Student: The target is a type II toxin-antitoxin system RelE/ParE family toxin from Brevundimonas.

Target sequence: MKDFEWSEPALTAFSDFLDHLDAHSLATADKAETEIKAMLWRLAEHPHQGHLSRWPGLLEWSAADWKKIIVYRERPDGIRVIAFYDARQDLSVVHPTPND

Starting minibinder sequence: SEEQIEKAKELLEMIREAVENPEASRPVDRTFRKTQKFLILNPQFKEYLEDVKRFQKKYYHYLAEGNKEEMKEELEEVEEALEEVLEELEA

Predicted complex (target, then binder):
């Protein structure tokens, strides 16, 4: 049975994001949590739907509606979420040069 | 600290409400997430974090089976853990 789990930094980042949304709308925060967890369940079943990340052994999935990037590792029983970050900010900072 | 105590009391109120309505998935999800964040930020409670993670996995297992009584029991375990955390903070 495939499952997903969080690293502590990833859970904290995810929780911070939802707390920020919750400050404006509980319904928006609930929608974001539901949709992102649904993505994680799908990635747990089909880990290679994501793209290779700049970090060896890690994959990435874009939660585009929420402007977030999910960084995760494939595991025998699903996935482990390693990082959760802002696609707009992290594209400018952590984006590798294309020549690699 | 007084901030930690206040936060633990807030979480305890949330989990007690969740225990009374264990099928309310969104409030339960929120309570698990906020509780785990709190325990992560207070690493002296690492053993409680591991317990809560285990209770959460069991809760979702029982949710998938429609086993309402076992869902509530797992939430009661979280309540007990938070009561112990609050007790330690107030000591």
């Amino acid at each position: 049975m495939k499952d997903f789990e969080w690293s502590e930094p990833a859970l904290t980042a995810f929780s911070d994001f939802l707390d920020h949304l919750d400050a404006h709308s509980l319904a928006t925060a609930d929608k974001a949590e539901t949709e992102i967890k649904a993505m994680l369940w799908r990635l747990a079943e089909h880990p290679h739907q994501g793209h290779l990340s700049r970090w060896p052994g890690l994959l990435e999935w874009s939660a585009a509606d929420w402007k977030k990037i999910i960084v995760y590792r494939e595991r025998p029983d699903g996935i482990r979420v390693i990082a959760f970050y802002d696609a707009r900010q992290d594209l400018s900072v952590v984006h590798p040069t294309p020549n690699d | 600290s007084e901030e930690q105590i206040e936060k633990a009391k807030e979480l305890l109120e949330m989990i007690r409400e969740a225990v009374e309505n264990p099928e309310a998935s969104r409030p339960v999800d929120r309570t698990f997430r906020k509780t785990q964040k709190f325990l992560i930020l207070n690493p002296q409670f690492k053993e409680y974090l591991e317990d809560v993670k285990r209770f959460q996995k069991k809760y979702y297992h029982y949710l998938a089976e429609g086993n309402k009584e076992e869902m509530k029991e797992e939430l009661e375990e979280v309540e007990e853990a938070l009561e112990e955390v609050l007790e330690e903070l107030e000591a």

Tutor: All the structures and binding outcomes here are computed predictions, not laboratory measurements.

Student: What happens if the binder takes Arg33 to His, Lys34 to Asp and Leu49 to Pro?

Tutor: That variant scores far below the parent sequence and cannot be placed reliably on the target. In the parent, binder Arg33 lies against target Phe14, Ser15 and Leu18, hydrogen-bonds to Ser15, and forms salt bridges with Asp19 and Glu33. Binder Lys34 also pairs with target Asp19. Histidine is shorter and mostly neutral, aspartate could repel Asp19, and proline could disrupt helix 3, so any of them may contribute.

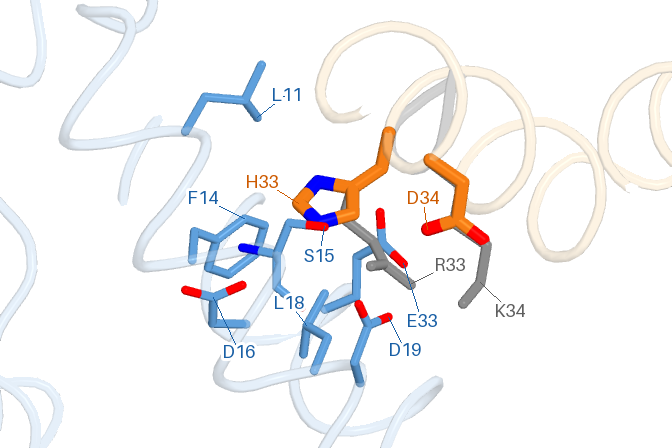
Arg33 to His and Lys34 to Asp, overlaid on the parent's pose near target Ser15, Asp19 and Glu33, with old side chains gray, new ones orange and target residues blue. Each close-up shows one of several predicted models, with close polar atoms joined by dashes; the discussion ignores those that don't recur across predictions.

Student: What about Thr35 to Ser and Ala64 to Phe?

Tutor: The calculation disfavors the pair. Neither position holds a steady target contact before or after. Elsewhere, binder Arg26 loses its salt bridge with target Asp30, while binder Lys46 gains one with target Glu8. That exchange does not clearly explain the decline.

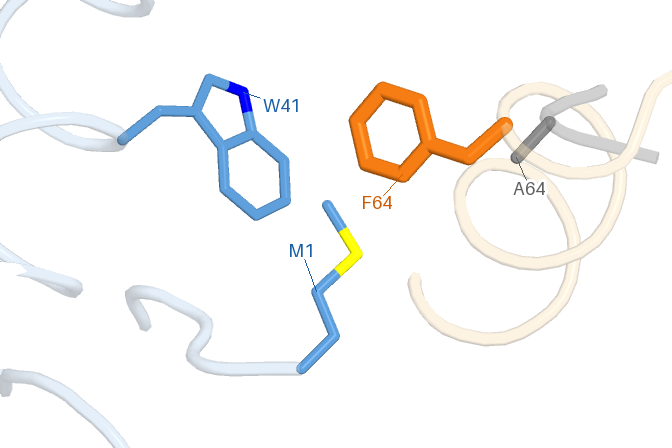
Ala64 to Phe, with target Met1 and Trp41.

Student: And Glu2 to Gln, Gln4 to Glu and Ala81 to Thr?

Tutor: They are predicted to be harmless but bring no gain, so the parent sequence stays. These positions, in helices 1 and 4, make no lasting contact with the target. Binder Lys46 again pairs with target Glu8, without evident benefit.

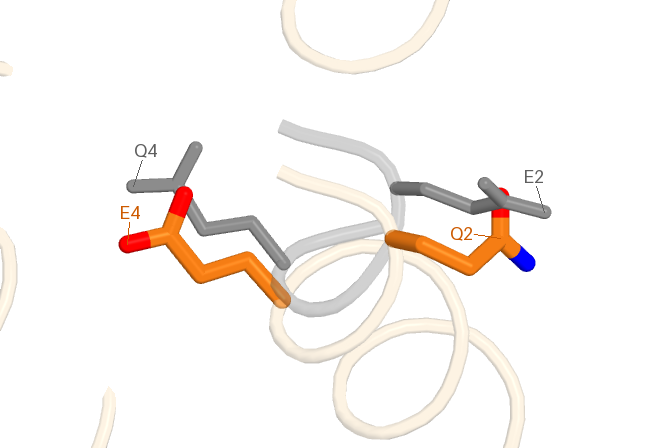
Glu2 to Gln and Gln4 to Glu, with no target residue near enough to draw.

Student: How do Ala64 to Phe, Glu69 to Lys and Ala81 to Thr fare?

Tutor: This variant scores about level with the parent sequence and is not kept. Binder Phe64, in helix 3, now rests against target Met1 and Trp41, where alanine had no steady contact. The helix 4 positions stay out of the interface. A new hydrophobic contact need not improve the design as a whole.

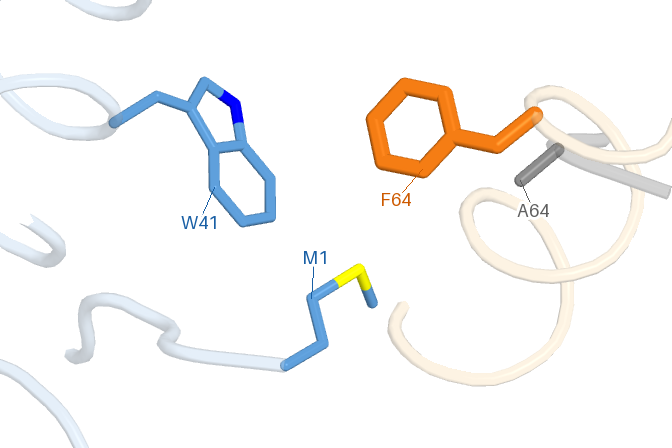
Ala64 to Phe, beside target Met1 and Trp41.

Student: What of Arg26 to Val, Arg33 to Glu and Gln36 to Tyr?

Tutor: They are predicted to be very damaging, and no dependable complex emerges. In the parent's helix 2, Arg26 pairs with target Asp30 and Gln36 touches target Leu11. Valine cannot make that salt bridge, and glutamate at binder position 33 would face the target's acidic Asp19 and Glu33. Repulsion is a plausible cause, though the mutations are not separated.

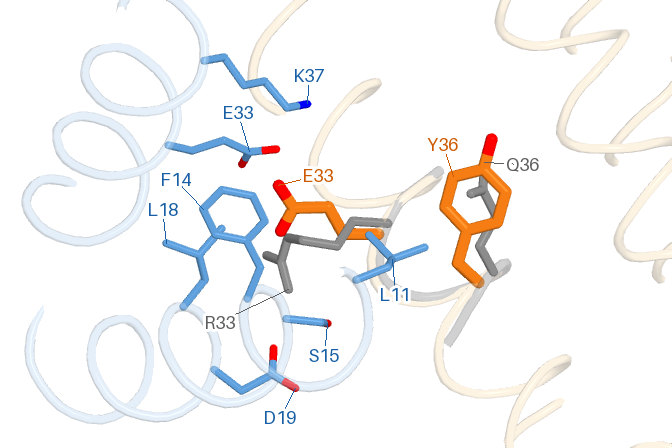
Arg33 to Glu and Gln36 to Tyr, overlaid on the parent's pose near target Leu11, Asp19 and Glu33.

Student: Suppose the mutations are Asp29 to Arg, Ile40 to His and Leu49 to Tyr.

Tutor: The calculation strongly disfavors them and leaves the binder's placement uncertain. In the parent, Asp29 grazes target Glu33 and Lys37, Ile40 sits against target Glu8 and Leu11, and Leu49 just reaches Glu8. Polar histidine may suit Leu11 poorly, or the larger arginine and tyrosine may crowd the interface. Evidently, retaining binder Arg33 is not enough.

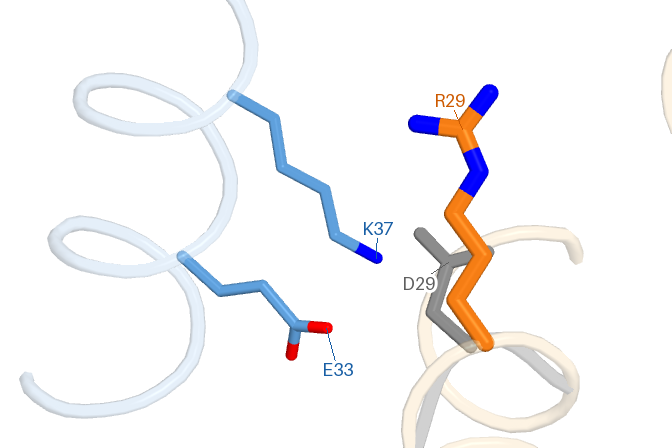
Asp29 to Arg, overlaid on the parent's pose near target Glu33 and Lys37.

Student: What about Arg33 to Lys with Ile40 to His?

Tutor: This scores far below the parent sequence, with no trustworthy bound arrangement. Lysine keeps the charge but lacks arginine's broad guanidinium group, which may be needed to engage target Ser15, Asp19 and Glu33 together. However, histidine again replaces the isoleucine beside target Leu11 and could equally be responsible.

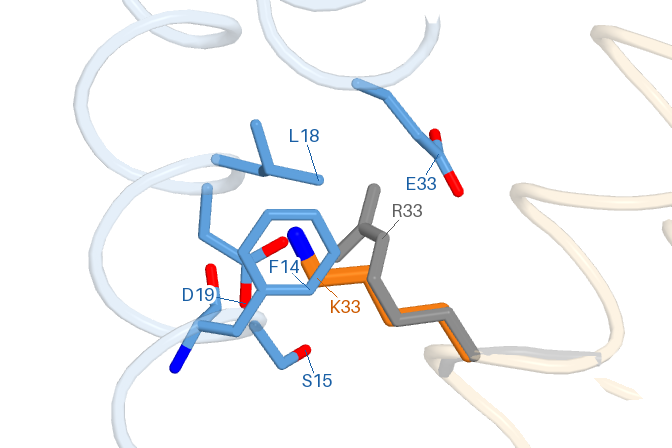
Arg33 to Lys, overlaid on the parent's pose near target Phe14, Ser15, Leu18, Asp19 and Glu33.

Student: And Arg33 to Leu with Ile40 to Arg?

Tutor: The pair is predicted to be very harmful, and the binder again finds no reliable position. Leucine might suit target Phe14 and Leu18, but it cannot replace the hydrogen bond or salt bridges. Arginine at binder position 40 might reach target Glu8, yet it brings charge beside hydrophobic Leu11.

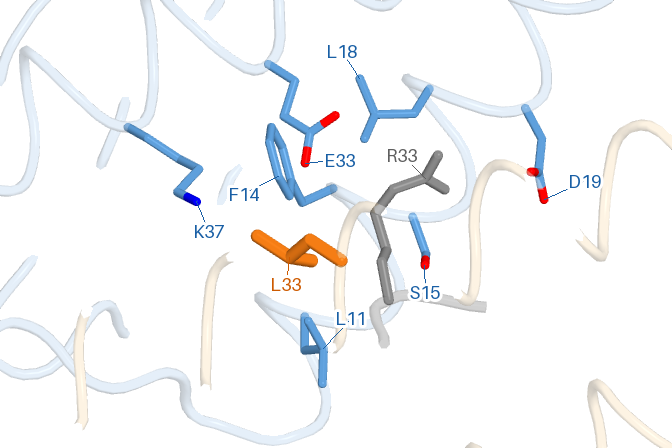
Arg33 to Leu, with target residues including Phe14, Leu18, Asp19 and Glu33.

Student: How do Glu13 to Ala and Arg26 to Pro fare?

Tutor: They score far above the parent sequence, and this variant becomes the new parent. Binder position 13 has no steady target contact either way. Pro26 still rests on target Asp30, though the salt bridge is gone. Meanwhile binder Arg33 gains packing against target Glu33, and binder Tyr60 against target Trp41. Proline often suits the start of a helix, so it may steady helix 2 and improve the fit, but Ala13 could also contribute.

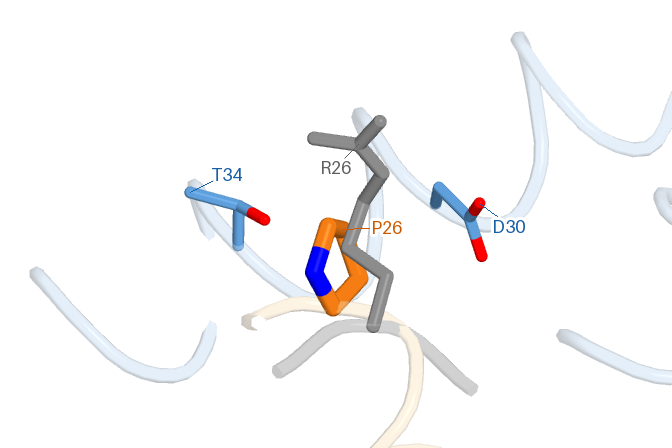
Arg26 to Pro, with target Asp30 and Thr34.

Student: What do Gln36 to Met and Leu49 to Ile do?

Tutor: They are disfavored by the calculation and are dropped. Binder Met36 touches target Leu11 as glutamine did, and Ile49, like leucine, only brushes target Glu8. Binder Tyr60 loses its contact with target Trp41, which suggests an indirect shift in how helix 3 sits.

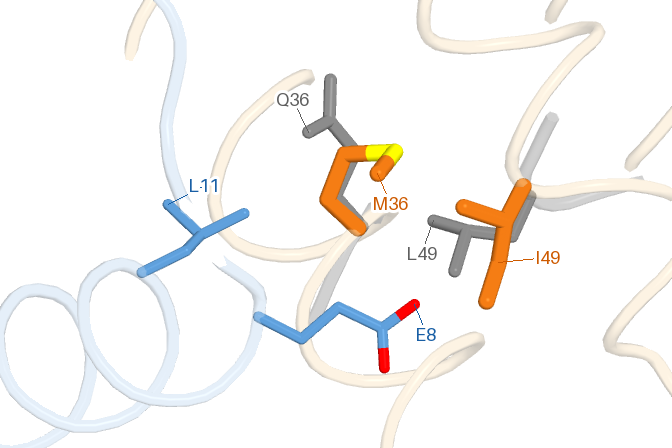
Gln36 to Met and Leu49 to Ile, with target Glu8 and Leu11.

Student: And Pro26 to Lys with Glu84 to Lys?

Tutor: That variant scores far below the parent sequence. Binder Lys26 still touches target Asp30 and adds a hydrogen bond to Thr34, while position 84 stays out of the interface. But binder Arg33 and Tyr60 lose their packing against target Glu33 and Trp41, respectively. Those contacts arrived with proline, so its backbone constraint may matter more than an extra polar bond.

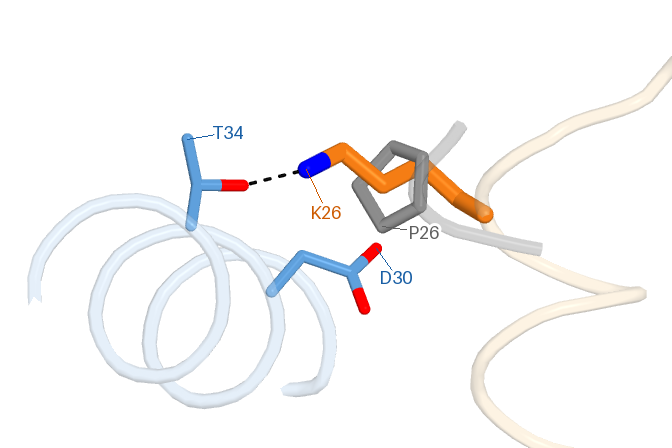
Pro26 to Lys, with target Asp30 and Thr34.

Student: What about Tyr48 to Glu and His61 to Lys?

Tutor: The pair is predicted to be tolerated, with no real change, and is not carried forward. Binder position 48 has no steady target contact in either form. His61 only grazes target Met1, and losing that touch appears to cost little.

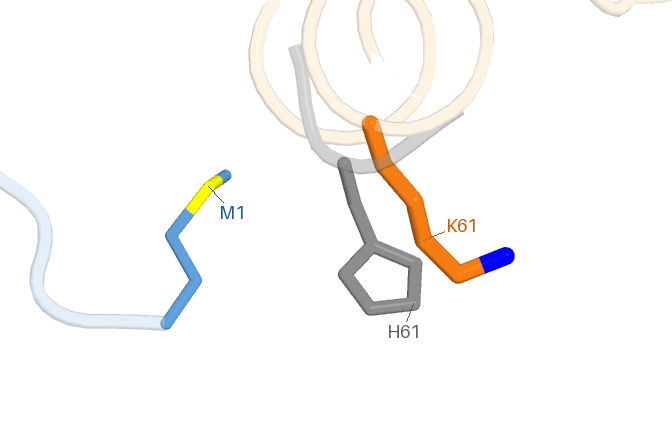
His61 to Lys, with target Met1.

Student: Suppose the binder takes Pro27 to Leu, Leu41 to Asp and Ala64 to Phe.

Tutor: This is predicted to be advantageous, and all three mutations enter the parent sequence. Binder Ala64 touched only target Met1, whereas Phe64 also reaches Trp41. Positions 27 and 41 make no steady target contact. Binder Lys37 gains packing against target Thr12 but loses its salt bridges to Asp16 and Asp19. The aromatic contact may help, but earlier variants containing Phe64 brought no gain, so any benefit seems to depend on the surrounding sequence.

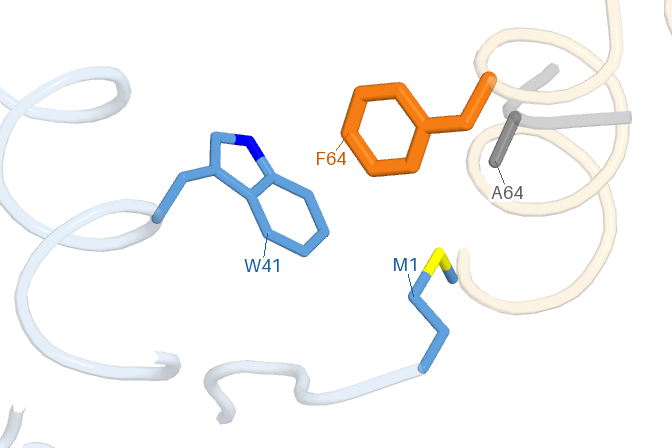
Ala64 to Phe, near target Met1 and Trp41.

Student: On this parent, how do Tyr48 to Glu and His61 to Lys fare?

Tutor: They again score about the same, so the parent sequence is unchanged. Binder position 48 remains outside the interface, and both histidine and lysine at 61 merely skim target Met1.

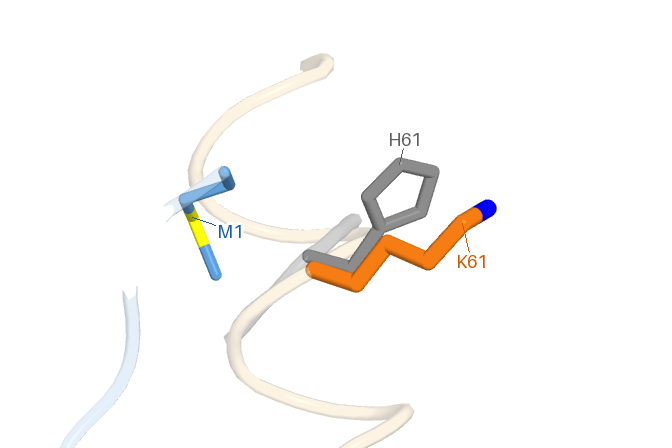
His61 to Lys, beside target Met1.

Student: What of Asp29 to Ala, Ile40 to Val and Lys57 to Arg?

Tutor: Together they are predicted to be harmless, though no better, and are not kept. Binder Ala29 retains aspartate's packing against target Glu33 but loses the salt bridge to target Lys37. Val40 keeps target Glu8 and loses Leu11. Arg57 brushes target Asp3, where lysine brushed Asp77 too. The lost contacts seem dispensable here, so any trouble from histidine or arginine at 40 may reflect bulk or polarity more than losing Leu11.

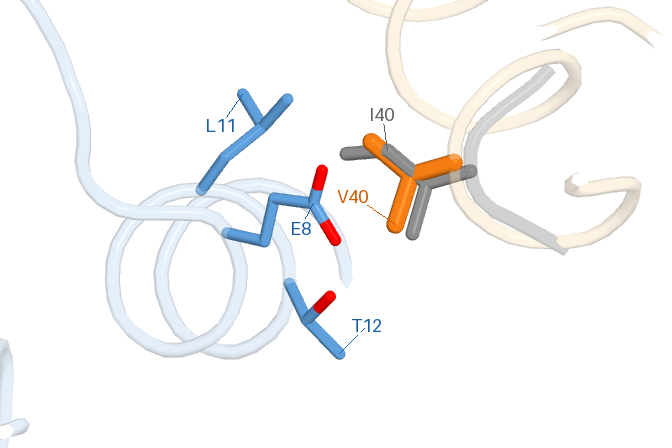
Ile40 to Val, with target Glu8, Leu11 and Thr12.

Student: And Pro26 to Arg with Phe64 to Ala?

Tutor: The calculation strongly disfavors this pair. Binder Arg26 gives up proline's contact with target Asp30 and only just reaches Thr34. Ala64 loses target Trp41 and hardly meets Met1. Binder Asp29 and Arg33 also stop packing against target Glu33, and Asp29 loses its salt bridge to target Lys37. This fits a role for proline in seating helix 2, although both reversions may contribute.

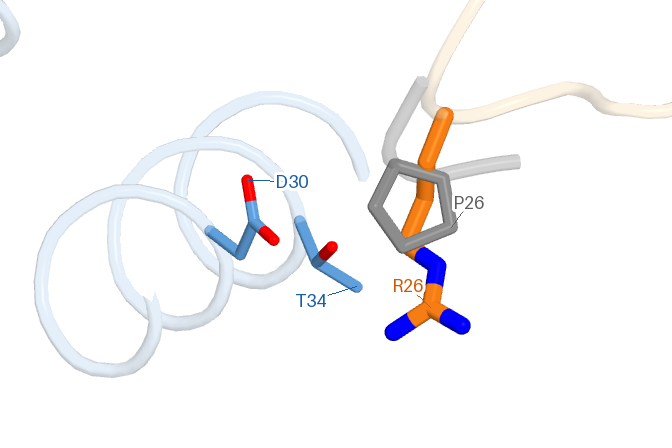
Pro26 to Arg, with target Asp30 and Thr34.

Student: Which design comes out best overall?

Tutor: The one carrying Glu13 to Ala, Arg26 to Pro, Pro27 to Leu, Leu41 to Asp and Ala64 to Phe. It scores far above the start, and its interface is predicted with confidence.

Its sequence is: SEEQIEKAKELLAMIREAVENPEASPLVDRTFRKTQKFLIDNPQFKEYLEDVKRFQKKYYHYLFEGNKEEMKEELEEVEEALEEVLEELEA

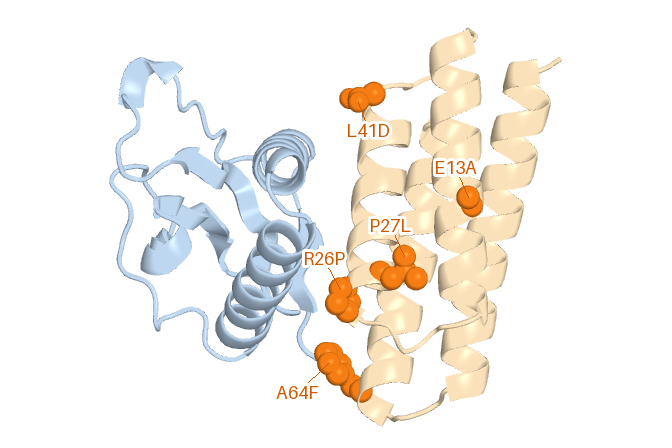
The whole final complex, with the target pale blue, the binder pale orange and side chains that differ from the start as orange spheres.

Student: So what does this target want from a binder?

Tutor: The predictions favor a helix 2 that offers positive side chains to the target's acidic face. Binder Arg33 is central, lying across target Phe14, Ser15 and Leu18 while pairing with Asp19 and Glu33. Binder Arg30 touches target Leu26 and pairs with Asp30, and binder Lys34 pairs with target Asp19. Further along, binder Lys37 rests on target Thr12 and Ser15.

They also favor proline at binder position 26 and a compact hydrophobic residue, isoleucine or valine, at 40. In helix 3, aromatic Tyr60 and Phe64 cover the target's patch of Trp41 and Met1.

They disfavor variants that replace binder Arg33, put histidine or arginine at 40, or exchange Pro26 for a long, basic residue. Every variant combines mutations, so each of these preferences is an inference.